# Fitting a minibinder to a receiver domain

The starting design is a helical minibinder of 67 residues. Its target is a response regulator receiver domain protein from Alistipes.

Target sequence: MDKQKIFVVDDKDMIGKIIMACLGRDYDCRYFDSPKPVLEQMEAGDLPDLIISDIRMPDMRGDEFLHAVKSDERFRHIRMVMLSSEDSTSERIQLLQDGAEDYIVKPFNPMELKVRIEKFLK

Starting design: DETREFVEYLARVFDPPYDVPFTPEFFEYFDAERVIEALEELAREADEEQRRKIERILRAFRRAAAQ

Predicted starting complex, target first:
């Protein structure tokens, strides 16, 4: 049985490595340092089961990325979990209303991340 | 130094005996000897309470690296 696919999008290399190390045995994890290559890959028909994305990224912010995914009928079914360096109630509410499944504040424990995302995957 | 940044991250989020599952894939991204050296260095810089925490992390990490 093929592993479920997770796209991890974070411009900070260390965070990507931590997530890949924790989740990579159980899931097919692919790391990207920005959303645009992810969108290009999805346009080509390579869709993940889950996206884990940082909010604060230079070229395209994670909230813009969330909107891009959720506004497209081809992609809006894909679940997204957002990572934030700030604990902002207003930001959390907005992202959840925009369709994010969860909002997790950095620094996070990778085991907590694993437990939180398991309910969105089979 | 990326290794030092990672070790400081561990000290903030991981609290043994709640072990982090350092999988074999982890050691493809982080060199075990460098992580151990950085943890030891951080422990020498820390106060007594933080040193004990770092030493617990170090024991958990060494156990994982030995597998």
């Amino acid at each position: 049985m093929d592993k479920q696919k997770i796209f991890v999008v974070d411009d900070k290399d260390m965070i990507g490595k931590i997530i890949m190390a924790c989740l990579g045995r159980d899931y097919d994890c692919r790391y990207f340092d920005s959303p645009k290559p992810v969108l290009e890959q999805m346009e080509a028909g390579d869709l993940p089961d889950l996206i884990i994305s940082d909010i604060r990224m230079p070229d395209m912010r994670g909230d813009e990325f969330l909107h891009a995914v959720k506004s497209d009928e081809r992609f809006r079914h894909i679940r997204m979990v957002m990572l934030s360096s700030e604990d902002s109630t207003s930001e959390r509410i907005q992202l959840l209303q925009d369709g994010a499944e969860d909002y997790i504040v950095k620094p996070f424990n990778p085991m907590e991340l694993k437990v939180r995302i398991e309910k969105f995957l089979k | 130094d990326e290794t030092r940044e990672f070790v400081e991250y561990l000290a903030r989020v991981f609290d043994p005996p709640y072990d982090v599952p350092f999988t074999p894939e982890f050691f493809e991204y982080f060199d075990a000897e460098r992580v151990i050296e950085a943890l030891e260095e951080l422990a020498r810089e820390a106060d007594e309470e933080q040193r004990r925490k770092i030493e617990r992390i170090l024991r958990a990490f060494r156990r994982a690296a030995a597998q």

Every structure and binding effect described here is predicted, and none has been measured.

The binder lays two helices against the target. From the first, Phe6 and Tyr9 cover target Met14 and Ile18, while Tyr9, Arg12 and Val13 meet the target loop running from Pro107 to Asn109. From the second helix and the loop after it, Phe26, Tyr29 and Phe30 lie along target Lys17, Ile18, Met20 and Ala21. Each trial edits the best design so far, called the working design.

## The two contact helices

The first trial is D19N/T23I/V35T/D47E. Of these residues only Thr23 has a steady contact, a hydrogen bond to the backbone of target Ala21. Predicted affinity rises sharply, and the variant becomes the working design. That bond is lost, but Asn19 bonds to target Asn109, binder Phe22 settles against target Cys22 and Pro110, and binder Glu25 reaches target Arg25. The second helix may sit better, though no single edit can take the credit.

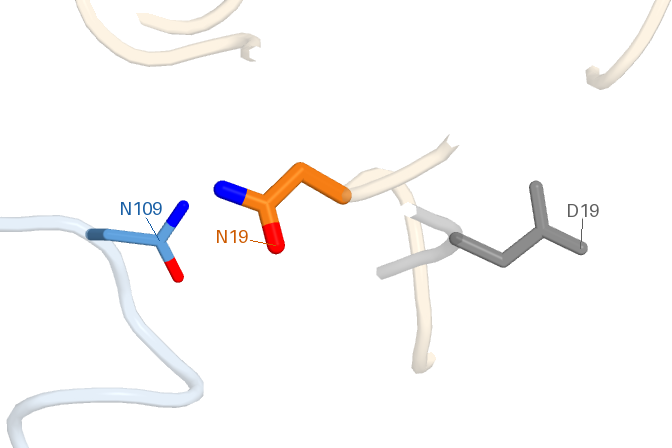
D19N beside target Asn109, with the old side chain gray, the new one orange and the target blue. Here and below, any dashes link polar atoms that lie close in one sampled model; the description keeps to bonds found in a majority of the models.

N19D/F26P/E28D/Y29E changes the partners of target Asn109 and Arg25, plus two rings covering the target helix from Lys17 to Ala21. The variant is predicted to bind far more loosely. It has no reliable pose, but proline plausibly disrupts the helix just as two aromatic contacts disappear.

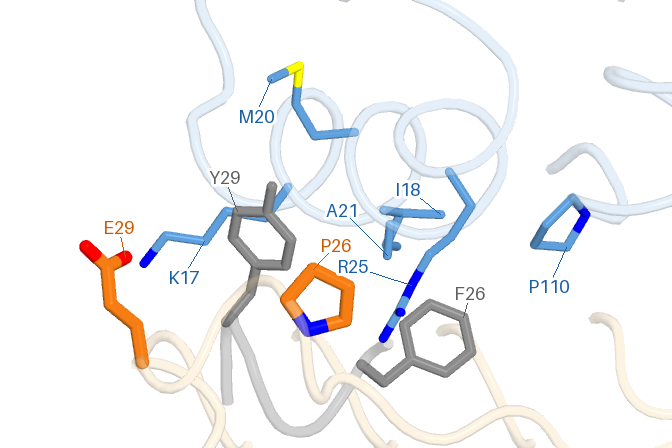
F26P and Y29E overlaid on the earlier pose, near target Lys17, Ile18, Met20 and Ala21.

In V7A/Y9Q/F26I/E37R, the contacting residues are Phe26, on target Ile18 and Ala21, and Tyr9, which spans target Ile18 and Pro107 and bonds to the target's Phe108 backbone. The model expects binding to fall steeply. It cannot place the binder confidently, perhaps because both rings are gone.

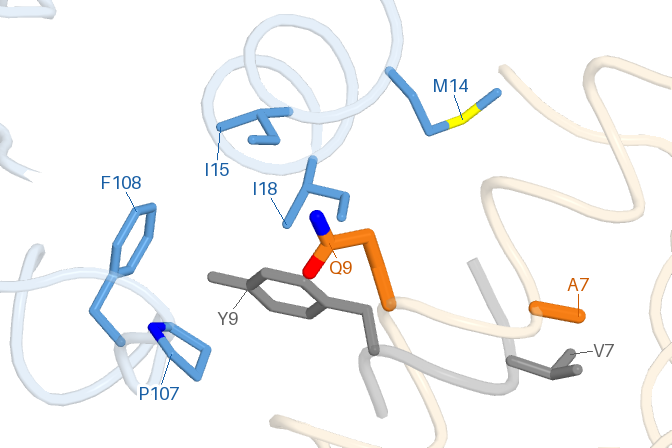
Y9Q and V7A, with target Met14, Ile18, Pro107 and Phe108.

## Around the target's Met14

E2R/R12E reverses two charges. Glu2 forms a salt bridge with target Lys17 and bonds to the target's Met14 backbone, while Arg12 rests on target Pro107. Predicted binding is diminished. Arg2 pairs with target Asp13 instead, and Glu12 keeps the proline contact. The new salt bridge may not repay what Glu2 supplied.

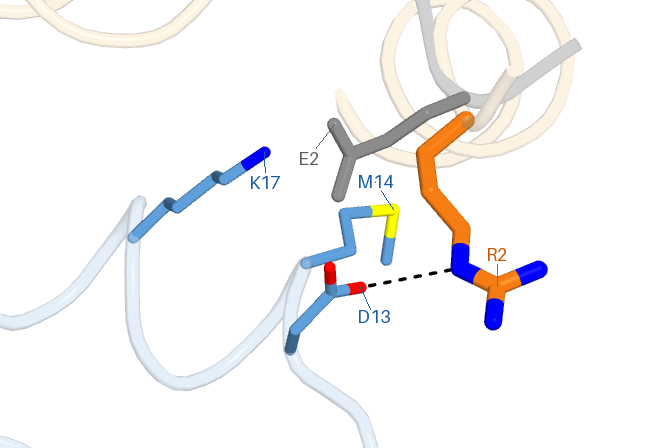
E2R with target Asp13, Met14 and Lys17.

F6Y/R12F alters the ring on target Met14 and Ile18 and the arginine on target Pro107. Computed affinity falls sharply. Both replacements keep those contacts, but binder Glu2 and Phe22 lose some of theirs, suggesting that the new side chains shift the binder.

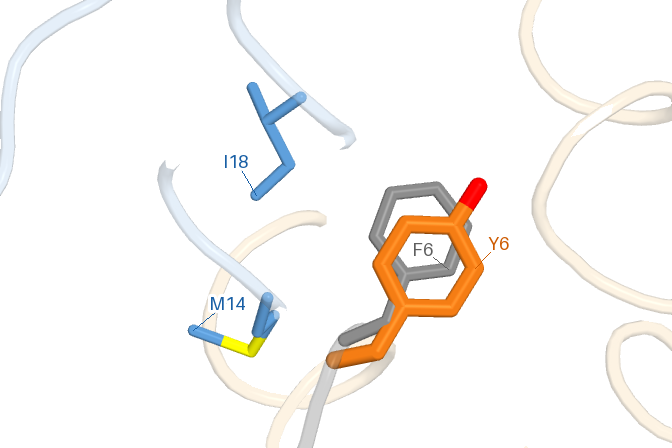
F6Y against target Met14 and Ile18.

## The second helix and its neighbours

Y18E/E25A replaces Tyr18, which has no steady contact, and Glu25, which touches target Ala21 and pairs with target Arg25. The variant is predicted to bind more tightly and becomes the working design. Ala25 keeps only the alanine contact, Glu18 grazes target Met111, and binder Asn19 gains target Pro110, while binder Tyr9 leaves target Met14 and Ile15. The salt bridge seems dispensable, but the contacts do not clearly explain the gain.

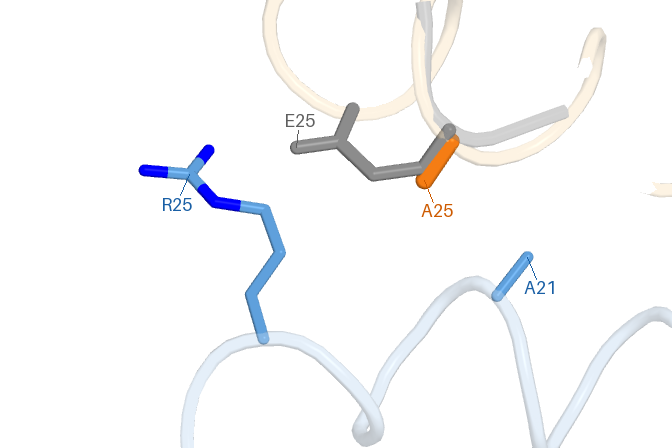
E25A with target Ala21 and Arg25.

F6Y/F22V/Y29F/F30P edits four rings. Phe22 sits among target Cys22, Pro110, Met111 and Lys114, and the others line the target helix around Ile18. The model expects a large drop in binding. No dependable pose emerges, and lost bulk at positions 22 and 30 may contribute.

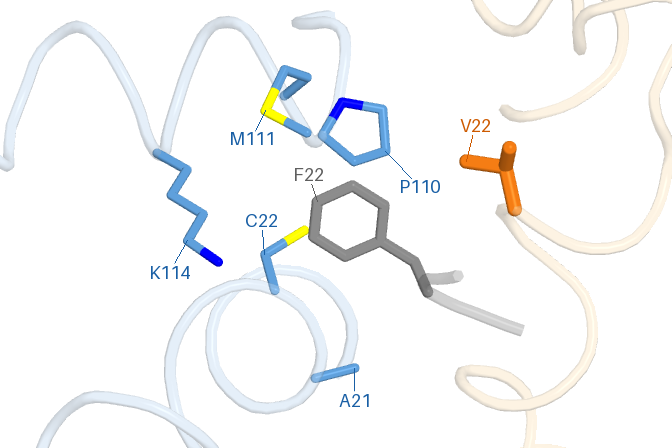
F22V overlaid on the earlier pose, among target Cys22, Pro110, Met111 and Lys114.

Next is E5K/F6S/D15A/E18N. Phe6 touches target Ile18, Asp15 bonds to target Asn109, and both glutamates only brush the target. Modelled binding is greatly diminished. Ser6 touches target Met14 instead and Ala15 cannot make the side-chain bond, so both packing and polar contact probably suffer.

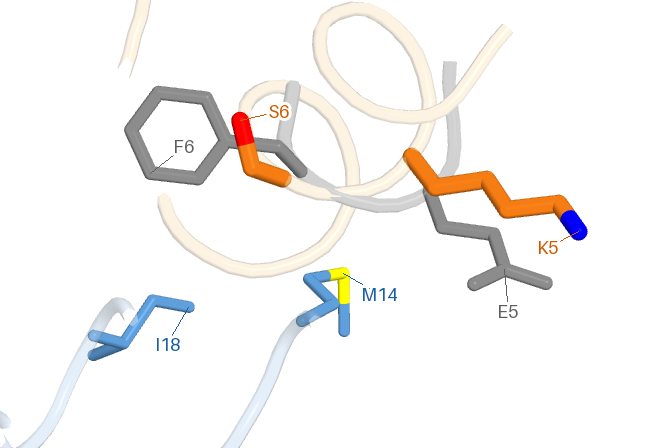
F6S and E5K near target Met14 and Ile18.

A25F/F26A moves a ring back one position. Both original residues touch target Ala21, and Phe26 also reaches target Ile18. Predicted affinity falls. Phe25 lies on target Ala21 and Arg25, Ala26 hardly makes contact, and binder Phe22 loses target Met111 and Lys114. A ring next door is apparently no substitute.

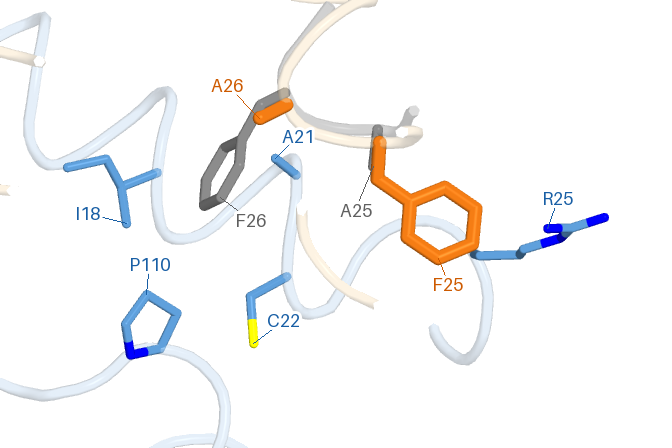
F26A and A25F with target Ile18, Ala21 and Arg25.

## Around the target's Asn109

Y9Q/D15N/N19D/A25E changes three hydrogen-bond partners of target Phe108 and Asn109, along with the alanine on target Ala21. The variant is expected to bind much more loosely. Without a trustworthy pose, a weakened hold on the target loop is only a guess.

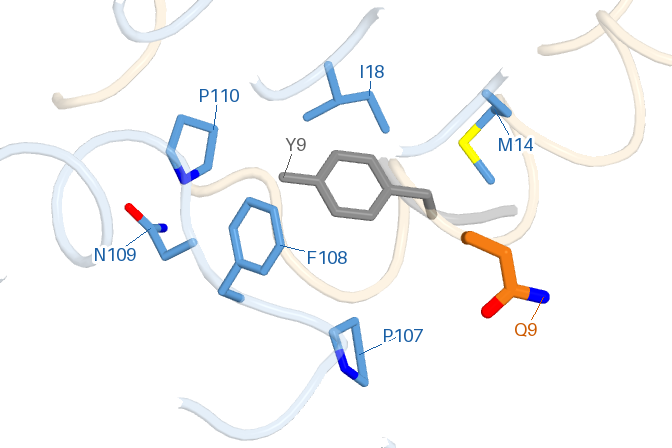
Y9Q overlaid on the earlier pose, near target Ile18, Pro107 and Phe108.

E5R/F6L/N19L/F22L changes a glutamate skimming target Met14 and puts leucine in place of the partners of target Ile18, Asn109 and Cys22. The model expects binding to fall steeply. Leu6 still packs, but Leu19 has no steady contact and Leu22 keeps only target Met111. Hydrophobic character alone seems insufficient.

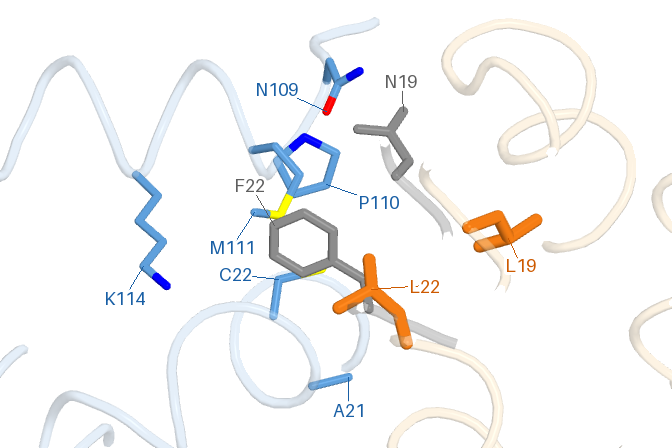
F22L and N19L with target Cys22, Asn109, Pro110 and Met111.

E2R/N19L/F22Y/F30E revisits the partners of target Lys17, Asn109 and Cys22, and adds Phe30, which covers target Met14, Lys17 and Ile18. Predicted binding is much reduced. Glu30 pairs with target Lys17, but Arg2 and Leu19 largely disengage, and Tyr22 loses target Pro110 and Lys114. One salt bridge probably cannot offset so much.

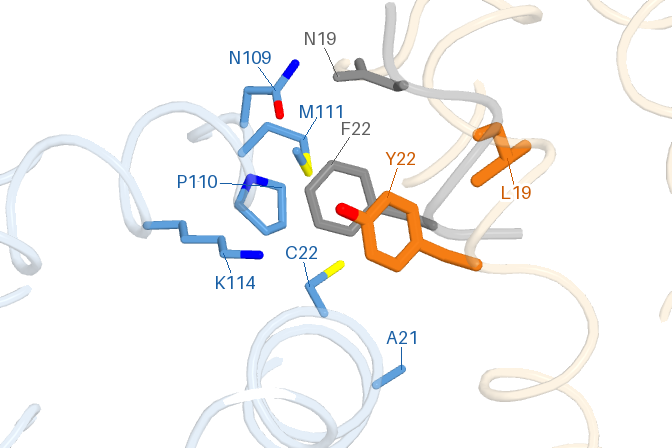
F22Y and N19L with target Cys22, Asn109, Pro110 and Lys114.

N19A/F30Y edits the asparagine on target Asn109 and Pro110 and the ring over target Met14, Lys17 and Ile18. Computed affinity drops sharply. Ala19 loses contact and Tyr30 retains only target Lys17. The missing hydrogen bond, a hydroxyl ill suited to a greasy patch, or both could be responsible.

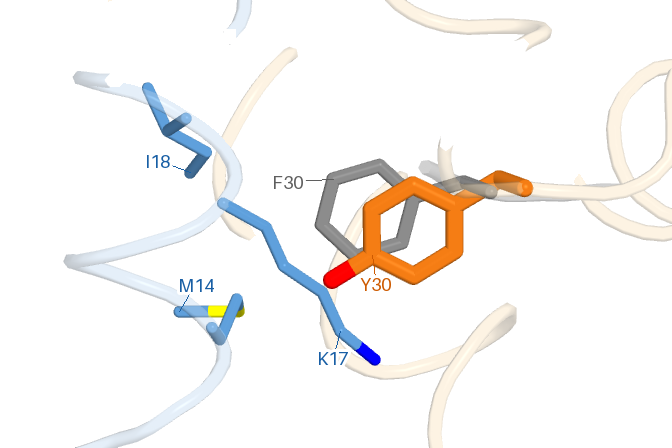
F30Y beside target Met14, Lys17 and Ile18.

## The outer surface and the loop contacts

P17E/E55R changes two residues with no steady target contact. The variant is predicted to bind about as before and is not kept. Neither new side chain engages the target, which likely explains the indifference.

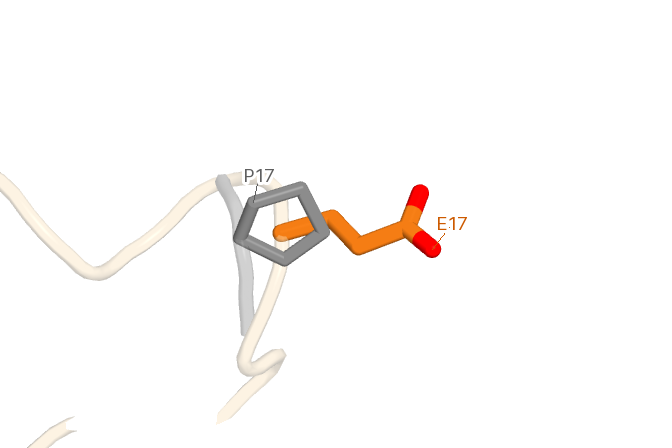
P17E, with no target residue close enough to draw.

Y9Q/N19D alters the residues bonded to the target's Phe108 backbone and its Asn109. The model expects far weaker binding and offers no convincing pose. Glutamine probably lacks the reach and flat surface of tyrosine, though this trial cannot separate the two edits.

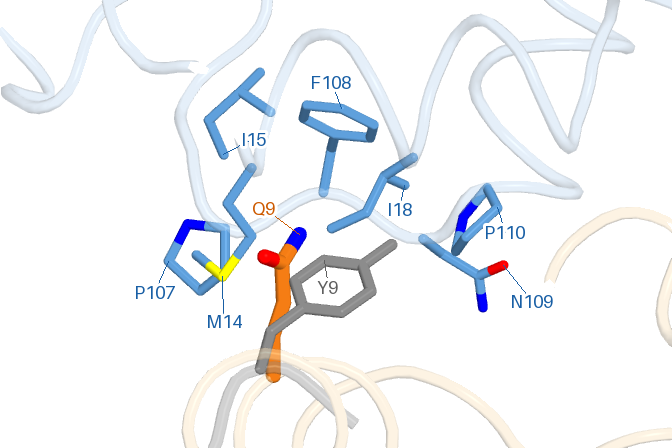
Y9Q with target Ile18, Pro107, Phe108 and Asn109.

N19D/D31P pairs the same edit beside target Asn109 with one at a loop residue lacking steady contact. Predicted binding is essentially unaffected, and the working design stays. Asp19 keeps the asparagine's contacts and adds a bond to the target's Met111 backbone. Unless Pro31 compensates, aspartate is tolerated, which points to Y9Q as the previous trial's problem.

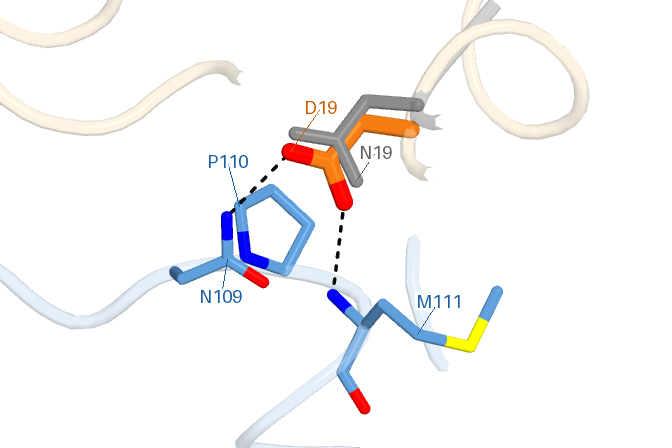
N19D with target Asn109, Pro110 and Met111.

## Across the aromatic face

Y9Q/F26A/Y29H/F30D replaces four rings that cover the target helix from Met14 to Ala21 and reach target Pro107. Modelled affinity falls steeply. The binder cannot be placed reliably, plausibly because so much of its hydrophobic face is gone.

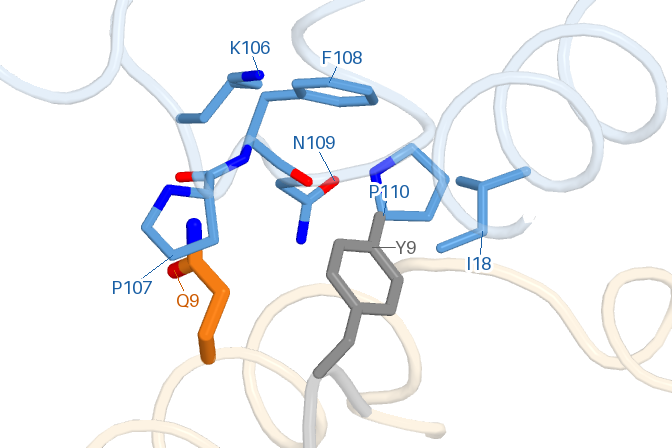
Y9Q overlaid on the earlier pose, near target Ile18, Pro107 and Phe108.

E2K/R12L/N19I/F22E changes partners of target Lys17, Pro107, Asn109 and Cys22, respectively. The variant is predicted to bind far more loosely. Lys2 and Glu22 form salt bridges with target Asp13 and Arg25, and Leu12 keeps its contact. However, Ile19 disengages and Glu22 retains only target Met111 of the ring's partners. Again, new charge pairs seem a poor exchange for fit.

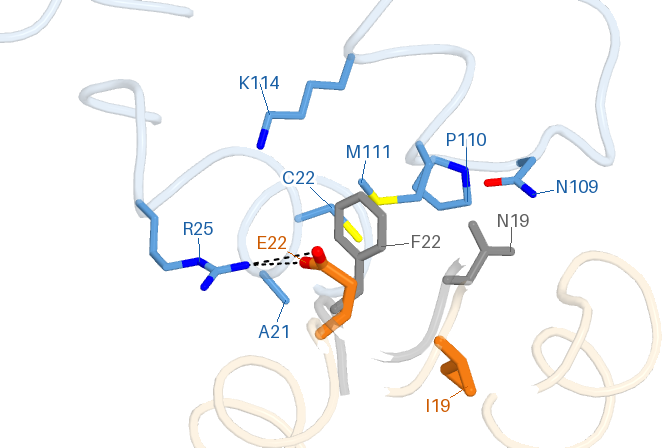
F22E and N19I with target Cys22, Arg25, Asn109 and Met111.

## What the target wants

The best design combines D19N/T23I/V35T/D47E with Y18E/E25A. Its interface is confidently modelled, and it is predicted to bind far better than the start.

Final design: DETREFVEYLARVFDPPENVPFIPAFFEYFDAERTIEALEELAREAEEEQRRKIERILRAFRRAAAQ

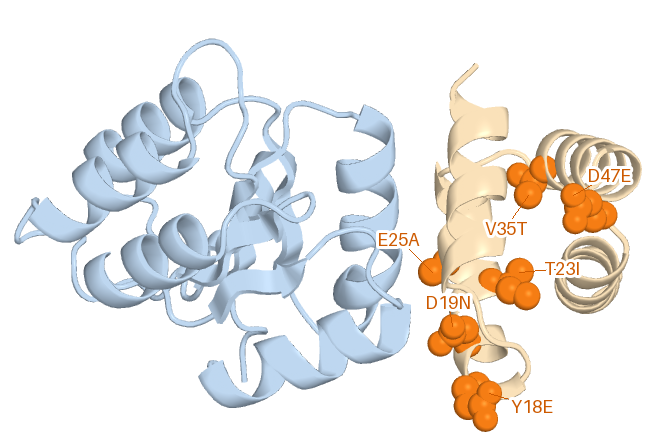
The final complex, with the target pale blue, the binder pale orange and side chains changed from the start as orange spheres.

The predictions favor a broad aromatic face on the binder: Phe6, Phe26, Tyr29 and Phe30 along the target helix around Ile18, Phe22 between target Cys22 and Pro110, and Tyr9 linking that helix to the target's Phe108 backbone. Around the rings they favor binder Glu2 beside target Lys17, and short hydrogen-bonding partners for target Asn109, namely Asp15 and either asparagine or aspartate at position 19. Alanine suffices at binder position 25.

They disfavor shrinking or moving the rings, adding hydroxyls to those phenylalanines, making position 19 hydrophobic, and trading packing for salt bridges. Since every trial combines edits, this overall pattern is firmer than the verdict on any one residue.